The surface the binder covers is formed mostly by helices, with an adjoining strand near the target's N terminus, and it mixes hydrophobic side chains with charged ones. The target is a RelE/ParE family toxin of a type II toxin-antitoxin system from Prosthecobacter sp., and the binder is a 122-residue nanobody.

Target sequence: MTPITWDDEAKCELNCSALYLAKRGGRELGERFLKEVETAVAGAGNDPARHRKFRRDARKVRVERFPYHVVYWHDEADGSIHIVAIAHTSREPDYWRERVPN

Starting nanobody: QVQLVESGGGSVQPGGSLRLSCVVSGYTGKIKAAGWFRQVPGKGLEWVSGILLTFEVAYYADSVKGRFTISQDNAKNTVYLQMNSLKPEDTAMYYCAASSGTYILLGDFDYWGKGTQVTVSS

Predicted starting complex, target first:
């Protein structure tokens, strides 16, 4: 399996976004969001290079049916991915730029 | 039918370590989140740590960050809390909680254990 690590801020974004959606649309909506994030993260892990680099060497994959992307960085040396952000599409395009591994 | 049983509590001197275990039995659906809470008699519950089991992503209260580690063993249906560098203020009854949803920080857990006592004293 592809090793997956999470930026501390991305962890916060995951939890806060799921809670926000659950409060607005009920528990099922929050659970659906997390399932779609799971699918997006799995897709990135299965084929890390499928999504082209877009900013700061990071790549993104859409969270299906939600206005979010999973932003990740691919360590080509060991094949791992680092989850940089769970980014709402209304945020500045590279607000997460300081989270990208050097 | 779902039961959570905590173990591993006890007495320890300041600076010591304990590992709490929470065994989940009667598990008929997916548990998506688990966590630990603690309570000093006469006070409210304080959230300590939580984990989103699907993502294996852990969260910590500021008061325990860096000292406590939550983890899981899916094969044993067990959630752990490794507690290092224990302080007298960590003395409390520790409760395991689990949810089929993702309400770690809301305290909206579906299932609760009966607790295990942790006492830190010199």
């Amino acid at each position: 399996m592809t090793p997956i690590t999470w930026d501390d801020e991305a962890k916060c974004e995951l939890n806060c976004s799921a809670l926000y959606l659950a409060k607005r649309g009920g528990r099922e909506l929050g659970e659906r969001f997390l399932k779609e994030v799971e699918t997006a993260v799995a897709g990135a892990g299965n084929d890390p290079a499928r999504h082209r680099k877009f900013r700061r060497d990071a790549r993104k994959v859409r969270v299906e049916r939600f206005p979010y992307h999973v932003v990740y960085w691919h360590d080509e040396a060991d094949g791992s991915i680092h989850i940089v952000a769970i980014a709402h599409t209304s945020r500045e395009p590279d607000y997460w730029r300081e989270r990208v591994p050097n | 039918q779902v039961q959570l049983v905590e173990s591993g509590g006890g007495s320890v001197q300041p600076g010591g370590s304990l590992r709490l275990s929470c065994v989940v039995s009667g598990y008929t659906g997916k548990i998506k989140a688990a966590g630990w809470f603690r309570q000093v008699p006469g006070k409210g519950l304080e959230w300590v740590s939580g984990i989103l089991l699907t993502f294996e992503v852990a969260y910590y209260a500021d008061s325990v960050k860096g000292r406590f580690t939550i983890s899981q063993d899916n094969a044993k249906n067990t959630v752990y809390l490794q507690m290092n560098s224990l302080k007298p203020e960590d003395t409390a009854m520790y409760y395991c909680a689990a949810s089929s949803g993702t309400y770690i920080l809301l305290g909206d857990f579906d299932y609760w254990g009966k607790g295990t006592q942790v006492t830190v004293s010199s």

Every structure here is predicted, and every effect comes from comparing modelled interfaces, not from measurement. Numbering runs sequentially along each chain and follows no antibody scheme. Each mutant is made from and compared with the reference, the best design so far, which is initially the starting nanobody.

The first mutant carries K32Y and F55Y. The binder's Lys32, in CDR1, has no steady contact, while Phe55 in CDR2 lies against target Trp6, Leu14, Leu34, Val37 and Glu38. Predicted affinity falls sharply, and no reliable pose emerges. A hydroxyl may be costly to bury in this largely hydrophobic patch, though K32Y could contribute.

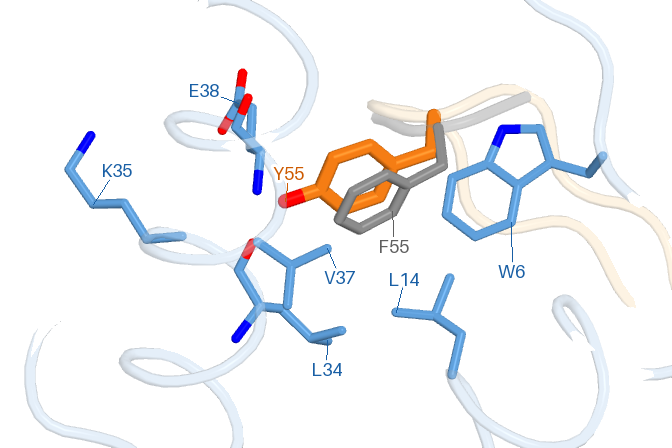
F55Y laid onto the earlier pose near target Trp6, Leu14 and Leu34, with the old side chain gray, the new one orange and target residues blue. Each close-up shows one of several predicted models, with close polar atoms joined by dashes; the text goes by what most predictions agree on, which may be fewer bonds.

L52I and T54N in CDR2 come with S100D in CDR3. Leu52 touches target Leu14, Thr54 meets target Glu38, and Ser100 hydrogen-bonds to target Arg27. The mutant is predicted to bind worse. Its placement is uncertain, so contacts cannot show which replacement is responsible.

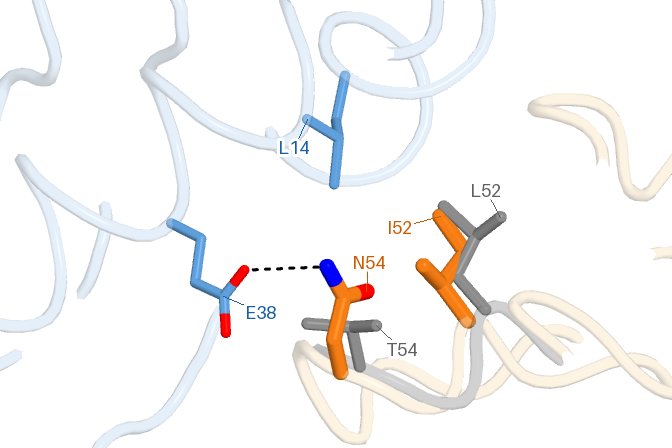
T54N and L52I beside target Leu14 and Glu38.

F55R changes the ring on the hydrophobic patch, and D110E lengthens a CDR3 aspartate that forms a salt bridge with target Arg27. The modelled interaction gets much weaker, with no dependable pose. A charge among nonpolar side chains seems a likelier cause than the longer acid.

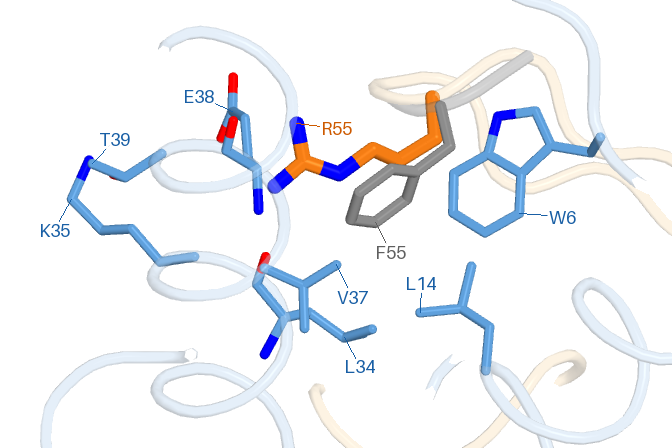
F55R laid onto the earlier pose, near target Trp6, Leu14, Leu34 and Val37.

F55Y is next combined with G101K and L105Y in CDR3. Phe55 covers the same patch, Gly101 grazes target Arg27 and Glu31, and Leu105 rests on target Asn15. Predicted binding is far weaker, and the complex is poorly defined. Both Tyr55 mutants fare badly, which casts suspicion on the hydroxyl without isolating it.

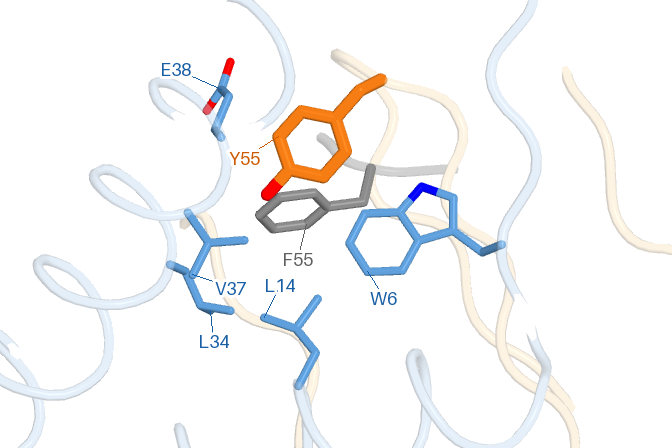
F55Y among target Trp6, Leu14, Leu34, Val37 and Glu38.

E56R replaces a CDR2 glutamate with no lasting contact, and G101L replaces the glycine near target Arg27 and Glu31. Predicted affinity rises, and this mutant becomes the reference. Leu101 packs against Arg27, while Arg56 finds no steady partner. Ser100 loses its bond to Arg27, and binder Leu106 leaves target Leu19. The added packing plausibly outweighs these losses, although the charge reversal may also help.

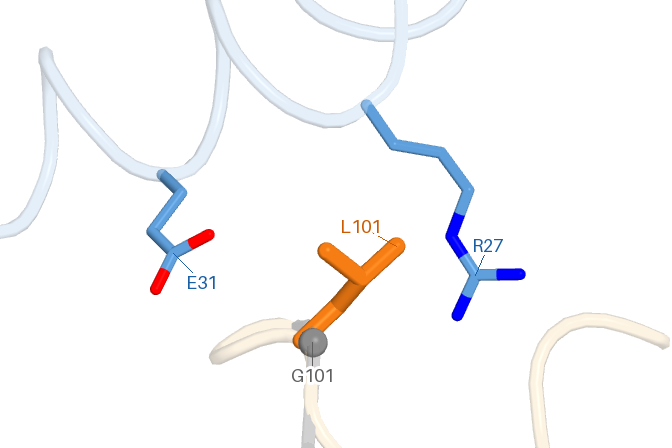
G101L next to target Arg27 and Glu31.

Y59T and Y103G exchange two tyrosines. Tyr59 in CDR2 hydrogen-bonds to the backbone of target Lys11 and leans on Lys11 and Asn15, while Tyr103 in CDR3 touches target Ala22. The pair is predicted to impair binding severely. No trustworthy pose remains, suggesting that one or both rings help seat the nanobody.

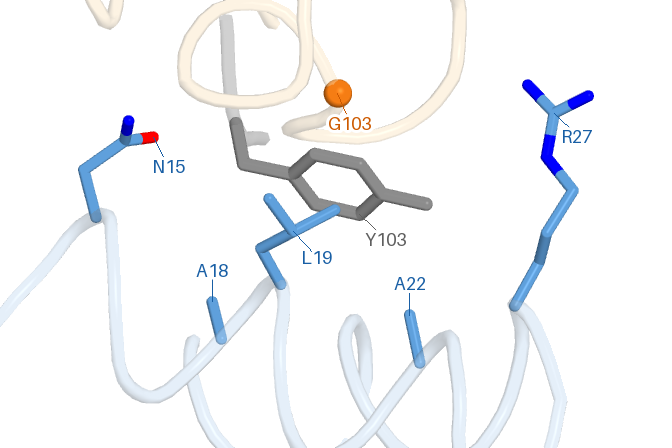
Y103G laid onto the earlier pose, with target Ala18, Leu19, Ala22 and Arg27.

L52F, V57N and L101F arrive together. On the target, Leu52 contacts Leu14, Val57 contacts Trp6 and Lys11, and Leu101 contacts Arg27. Predicted affinity falls steeply, and the binder cannot be placed with confidence. The larger rings may crowd the interface, or the polar asparagine may sit poorly against Trp6.

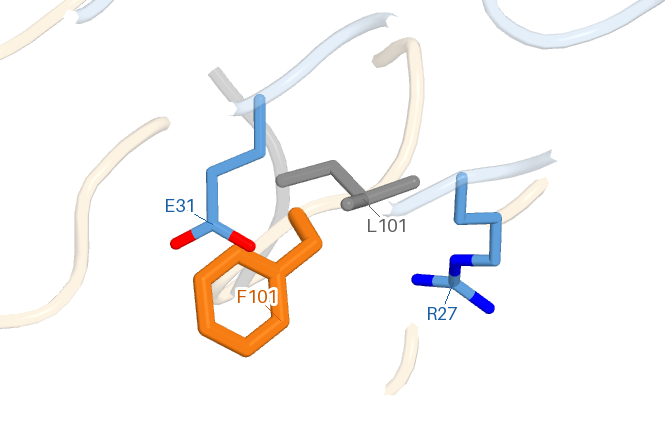
L101F laid onto the earlier pose, beside target Arg27 and Glu31.

F55L alters the residue on the patch around target Trp6, and Y103F removes the hydroxyl from the ring touching target Ala22. The modelled interaction gets stronger, and both replacements are kept. Leu55 gives up target Leu14 and Leu34 but gains Val41 and a backbone hydrogen bond to Trp6. Its neighbor Arg56 now reaches target Ile4 and the backbone of Thr2. Phe103 nestles among target Ala18, Leu19, Ala22, Arg27, Glu31 and Leu34, with a backbone hydrogen bond to Glu31. Probably the smaller leucine lets CDR2 approach the strand while the less polar ring settles against the helices, but their shares cannot be separated.

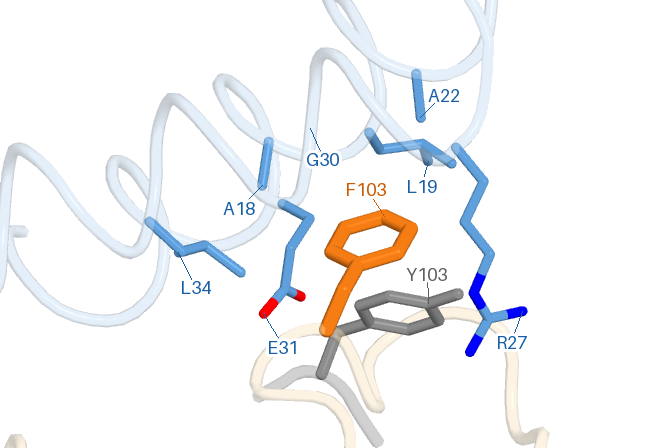
Y103F, with the old binder laid onto the new pose, among target Ala18, Leu19, Ala22, Glu31 and Leu34.

T28I changes a CDR1 threonine without steady contacts, and V57A trims the valine on target Trp6 and Lys11. Predicted binding is about the same, so the reference stands. Ala57 keeps both partners and binder Ile28 finds none, while CDR3 gains some packing and loses some. Valine's extra bulk appears dispensable here.

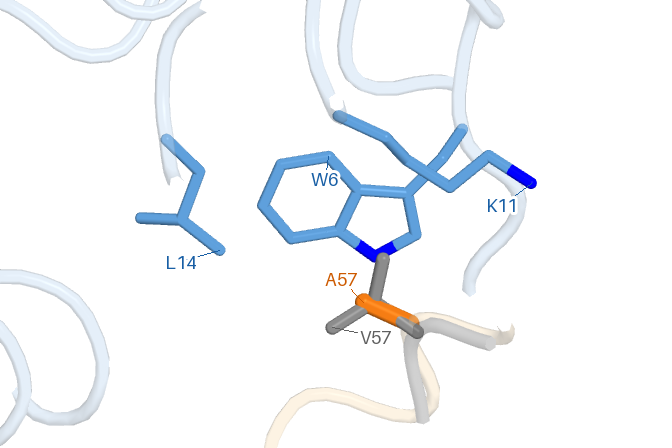
V57A near target Trp6, Lys11 and Leu14.

L55F is paired with D108E. Leu55 touches target Trp6, Val37, Glu38 and Val41, and Asp108 in CDR3 forms a salt bridge with target Arg27. This mutant is predicted to bind worse. Glu108 preserves the bridge, and Phe55 regains target Leu14 and Leu34 but lacks the backbone bond to Trp6. Arg56 also lets go of target Thr2 and Ile4. This fits the idea that leucine allows a closer approach to the strand, although D108E may matter too.

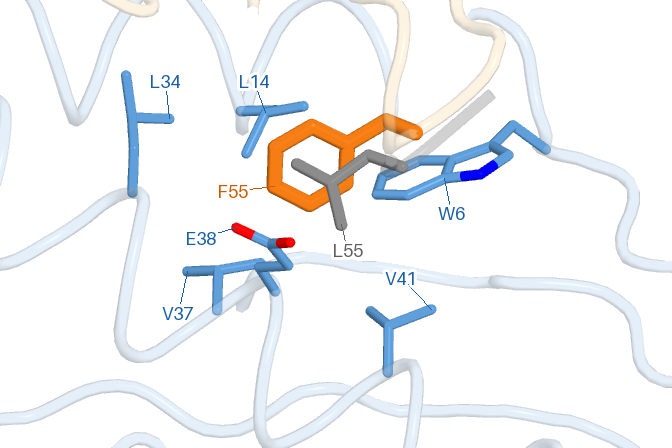
L55F with target Trp6, Leu14, Leu34, Val37 and Val41.

In R56G with L105G, the outgoing arginine touches target Met1 and Ile4 and bonds to the Thr2 backbone, and the outgoing leucine touches target Asn15. Predicted affinity falls. Neither glycine holds a contact, and Leu55 loses its backbone bond to target Trp6. Lost packing and more flexible loops are both plausible causes.

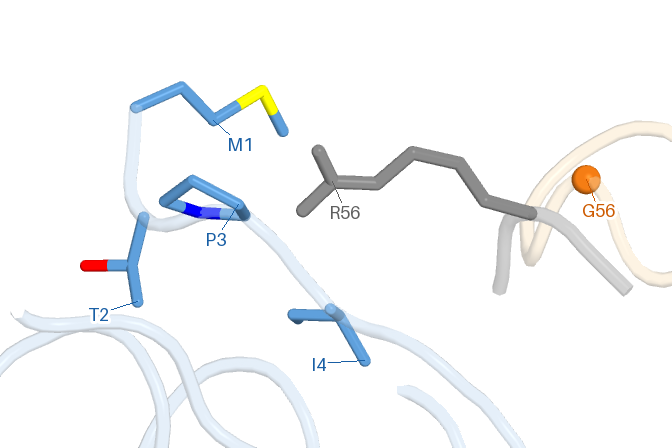
R56G beside target Met1, Thr2, Pro3 and Ile4.

R56E changes the same arginine at the target's N terminus, and F103K changes the ring lying among target Ala18, Leu19, Ala22 and Leu34. Predicted binding is weaker. Glu56 only brushes the target, and Lys103 loses the ring's contacts and sits near the positive charge of target Arg27. Repulsion and a vacated hydrophobic site probably both count.

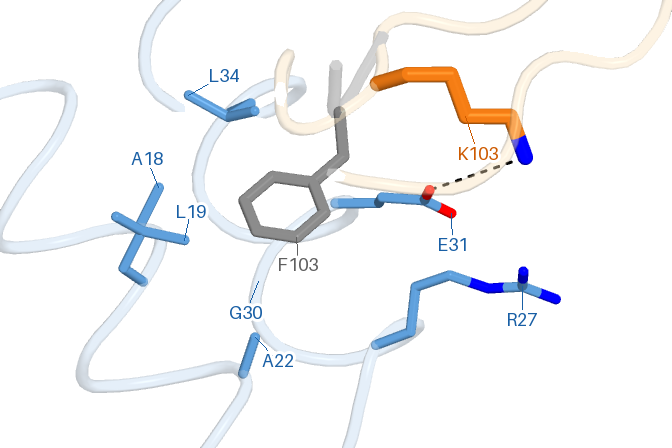
F103K near target Leu19, Ala22, Arg27 and Leu34.

G29S, V57A and T102Y make up the next mutant. The binder's Gly29 has no steady contact, and Val57 lies on target Trp6 and Lys11. Thr102 in CDR3 hydrogen-bonds to target Glu31 and Glu38 and touches Leu34. The combination is predicted to improve binding, and all three pass into the reference. Tyr102 stretches along target Glu31, Leu34, Lys35 and Glu38, keeping a backbone bond to Glu31 and a hydrogen bond to Glu38. Arg56 loses target Thr2 and Ile4, and Leu101 leaves target Arg27. The ring's broader packing is the likeliest benefit, since binder Ser29 has no steady partner and Ala57 keeps the old ones.

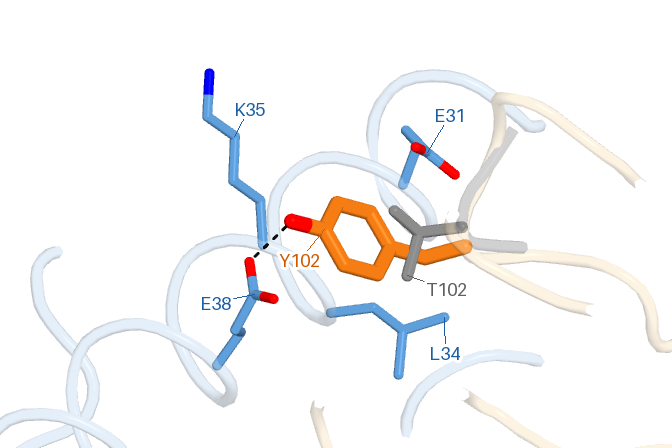
T102Y along target Glu31, Leu34, Lys35 and Glu38.

L55P replaces the leucine whose backbone bonds to target Trp6, and D108A replaces the aspartate paired with target Arg27. The modelled interaction gets far weaker. The nanobody adopts a different pose, with Pro55 against target Asp8 and Ala108 out of steady contact. Proline has no amide hydrogen to donate and alanine cannot form a salt bridge, so anchors in both loops are probably lost.

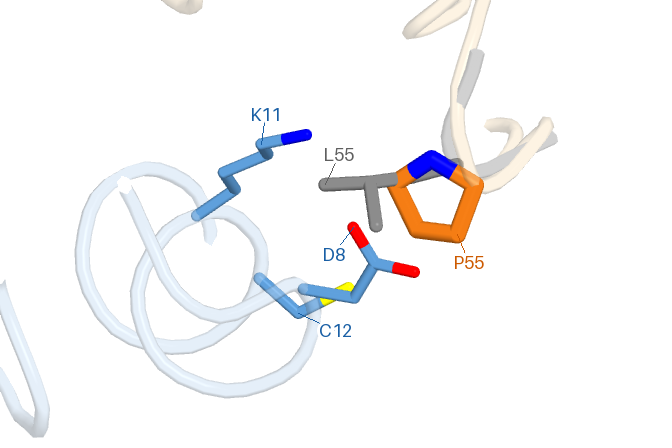
L55P, with the old binder laid onto the new pose, near target Asp8, Lys11 and Cys12.

T54S and Y102F change two residues that each touch and hydrogen-bond to target Glu38. Predicted affinity rises, making this mutant the reference. Ser54 retains both interactions. Phe102 keeps the ring's packing and the backbone bond to target Glu31 but drops the bond to Glu38. No new contact explains the gain; perhaps the tyrosine hydroxyl costs more to remove from water than its bond returns.

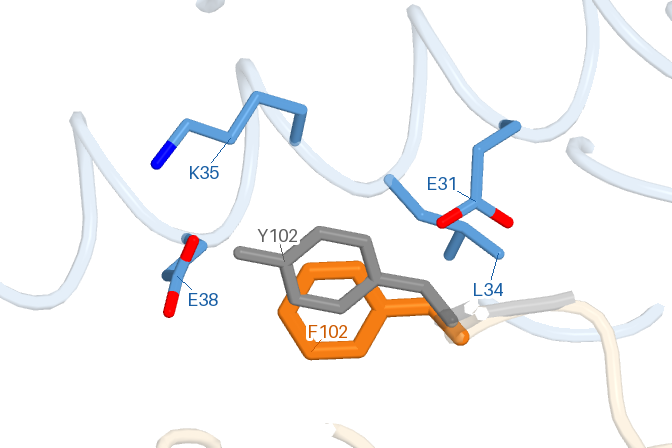
Y102F with target Glu31, Leu34, Lys35 and Glu38.

R56I comes with L105P. By now Arg56 only skims target Met1, Ile4 and Trp6, and Leu105 has no steady contact. The mutant is predicted to bind much worse. Both new residues make only glancing contact, and Phe103 loses its packing on target Leu19. These small shifts hardly explain so large a drop, but proline may distort the loop that presents Phe103.

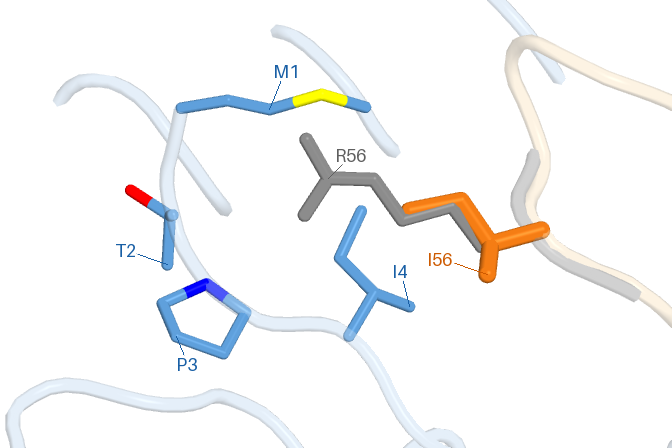
R56I near target Met1, Thr2, Pro3 and Ile4.

Y59S changes the tyrosine that touches target Lys11 and bonds to its backbone, and F102I changes the ring spanning target Glu31, Leu34, Lys35 and Glu38. Predicted binding is far weaker, and no convincing pose forms. Serine is probably too short to stand in for tyrosine, and branched isoleucine may cover the helix less well than a flat ring.

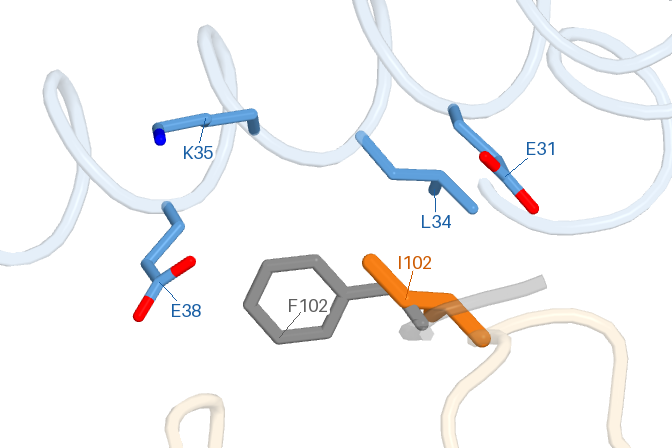
F102I beside target Glu31, Leu34, Lys35 and Glu38.

L52Y and A57Y replace a leucine that grazes target Leu14 and an alanine on target Trp6 and Lys11. Together they are predicted to impair binding greatly. Tyr52 makes only faint contact. Tyr57 packs on target Trp6, Lys11, Leu14 and Asn15 and hydrogen-bonds to Asn15 and the Lys11 backbone, but Tyr59 loses its hold on Lys11 and Leu55 leaves target Val37. The new ring seems to win its contacts by displacing more useful ones.

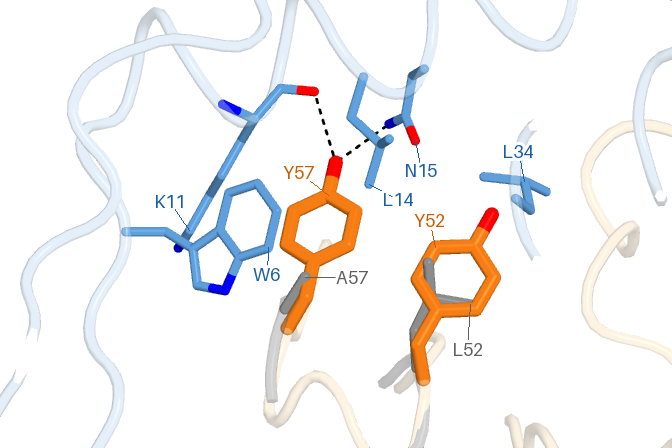
A57Y and L52Y among target Trp6, Lys11, Leu14, Asn15 and Leu34.

The best design overall is the reference established by T54S and Y102F. It differs from the start by G29S, T54S, F55L, E56R, V57A, G101L, T102F and Y103F, and it is predicted to bind far better, with a confidently modelled interface.

Final nanobody: QVQLVESGGGSVQPGGSLRLSCVVSGYTSKIKAAGWFRQVPGKGLEWVSGILLSLRAAYYADSVKGRFTISQDNAKNTVYLQMNSLKPEDTAMYYCAASSLFFILLGDFDYWGKGTQVTVSS

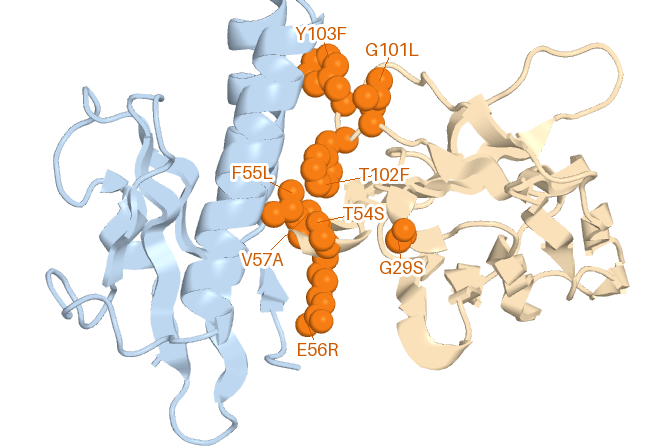
The whole final complex, with the target pale blue, the binder pale orange and the side chains that differ from the start as orange spheres.

The predictions favor a binder that holds the target's strand with CDR2 and covers its helices with CDR3. In CDR2 they favor leucine at 55, against target Trp6, Val37 and Val41, with its backbone free to bond to Trp6. Around it go a small hydroxyl side chain at 54 for target Glu38, a small nonpolar one at 57, and tyrosine at 59 for the backbone of target Lys11. In CDR3 they favor phenylalanine at 102, along the target helix from Glu31 to Glu38, and at 103, among target Ala18, Leu19, Ala22 and Leu34, supported by leucine at 101 and an aspartate at 108 facing target Arg27. Because the replacements come in groups, each preference is an inference. On the same footing, the predictions argue against polar or charged side chains at 55, positive charge at 103, proline at 55 or 105, bulky rings at 52 and 57, and loss of the aromatic rings at 59, 102 and 103.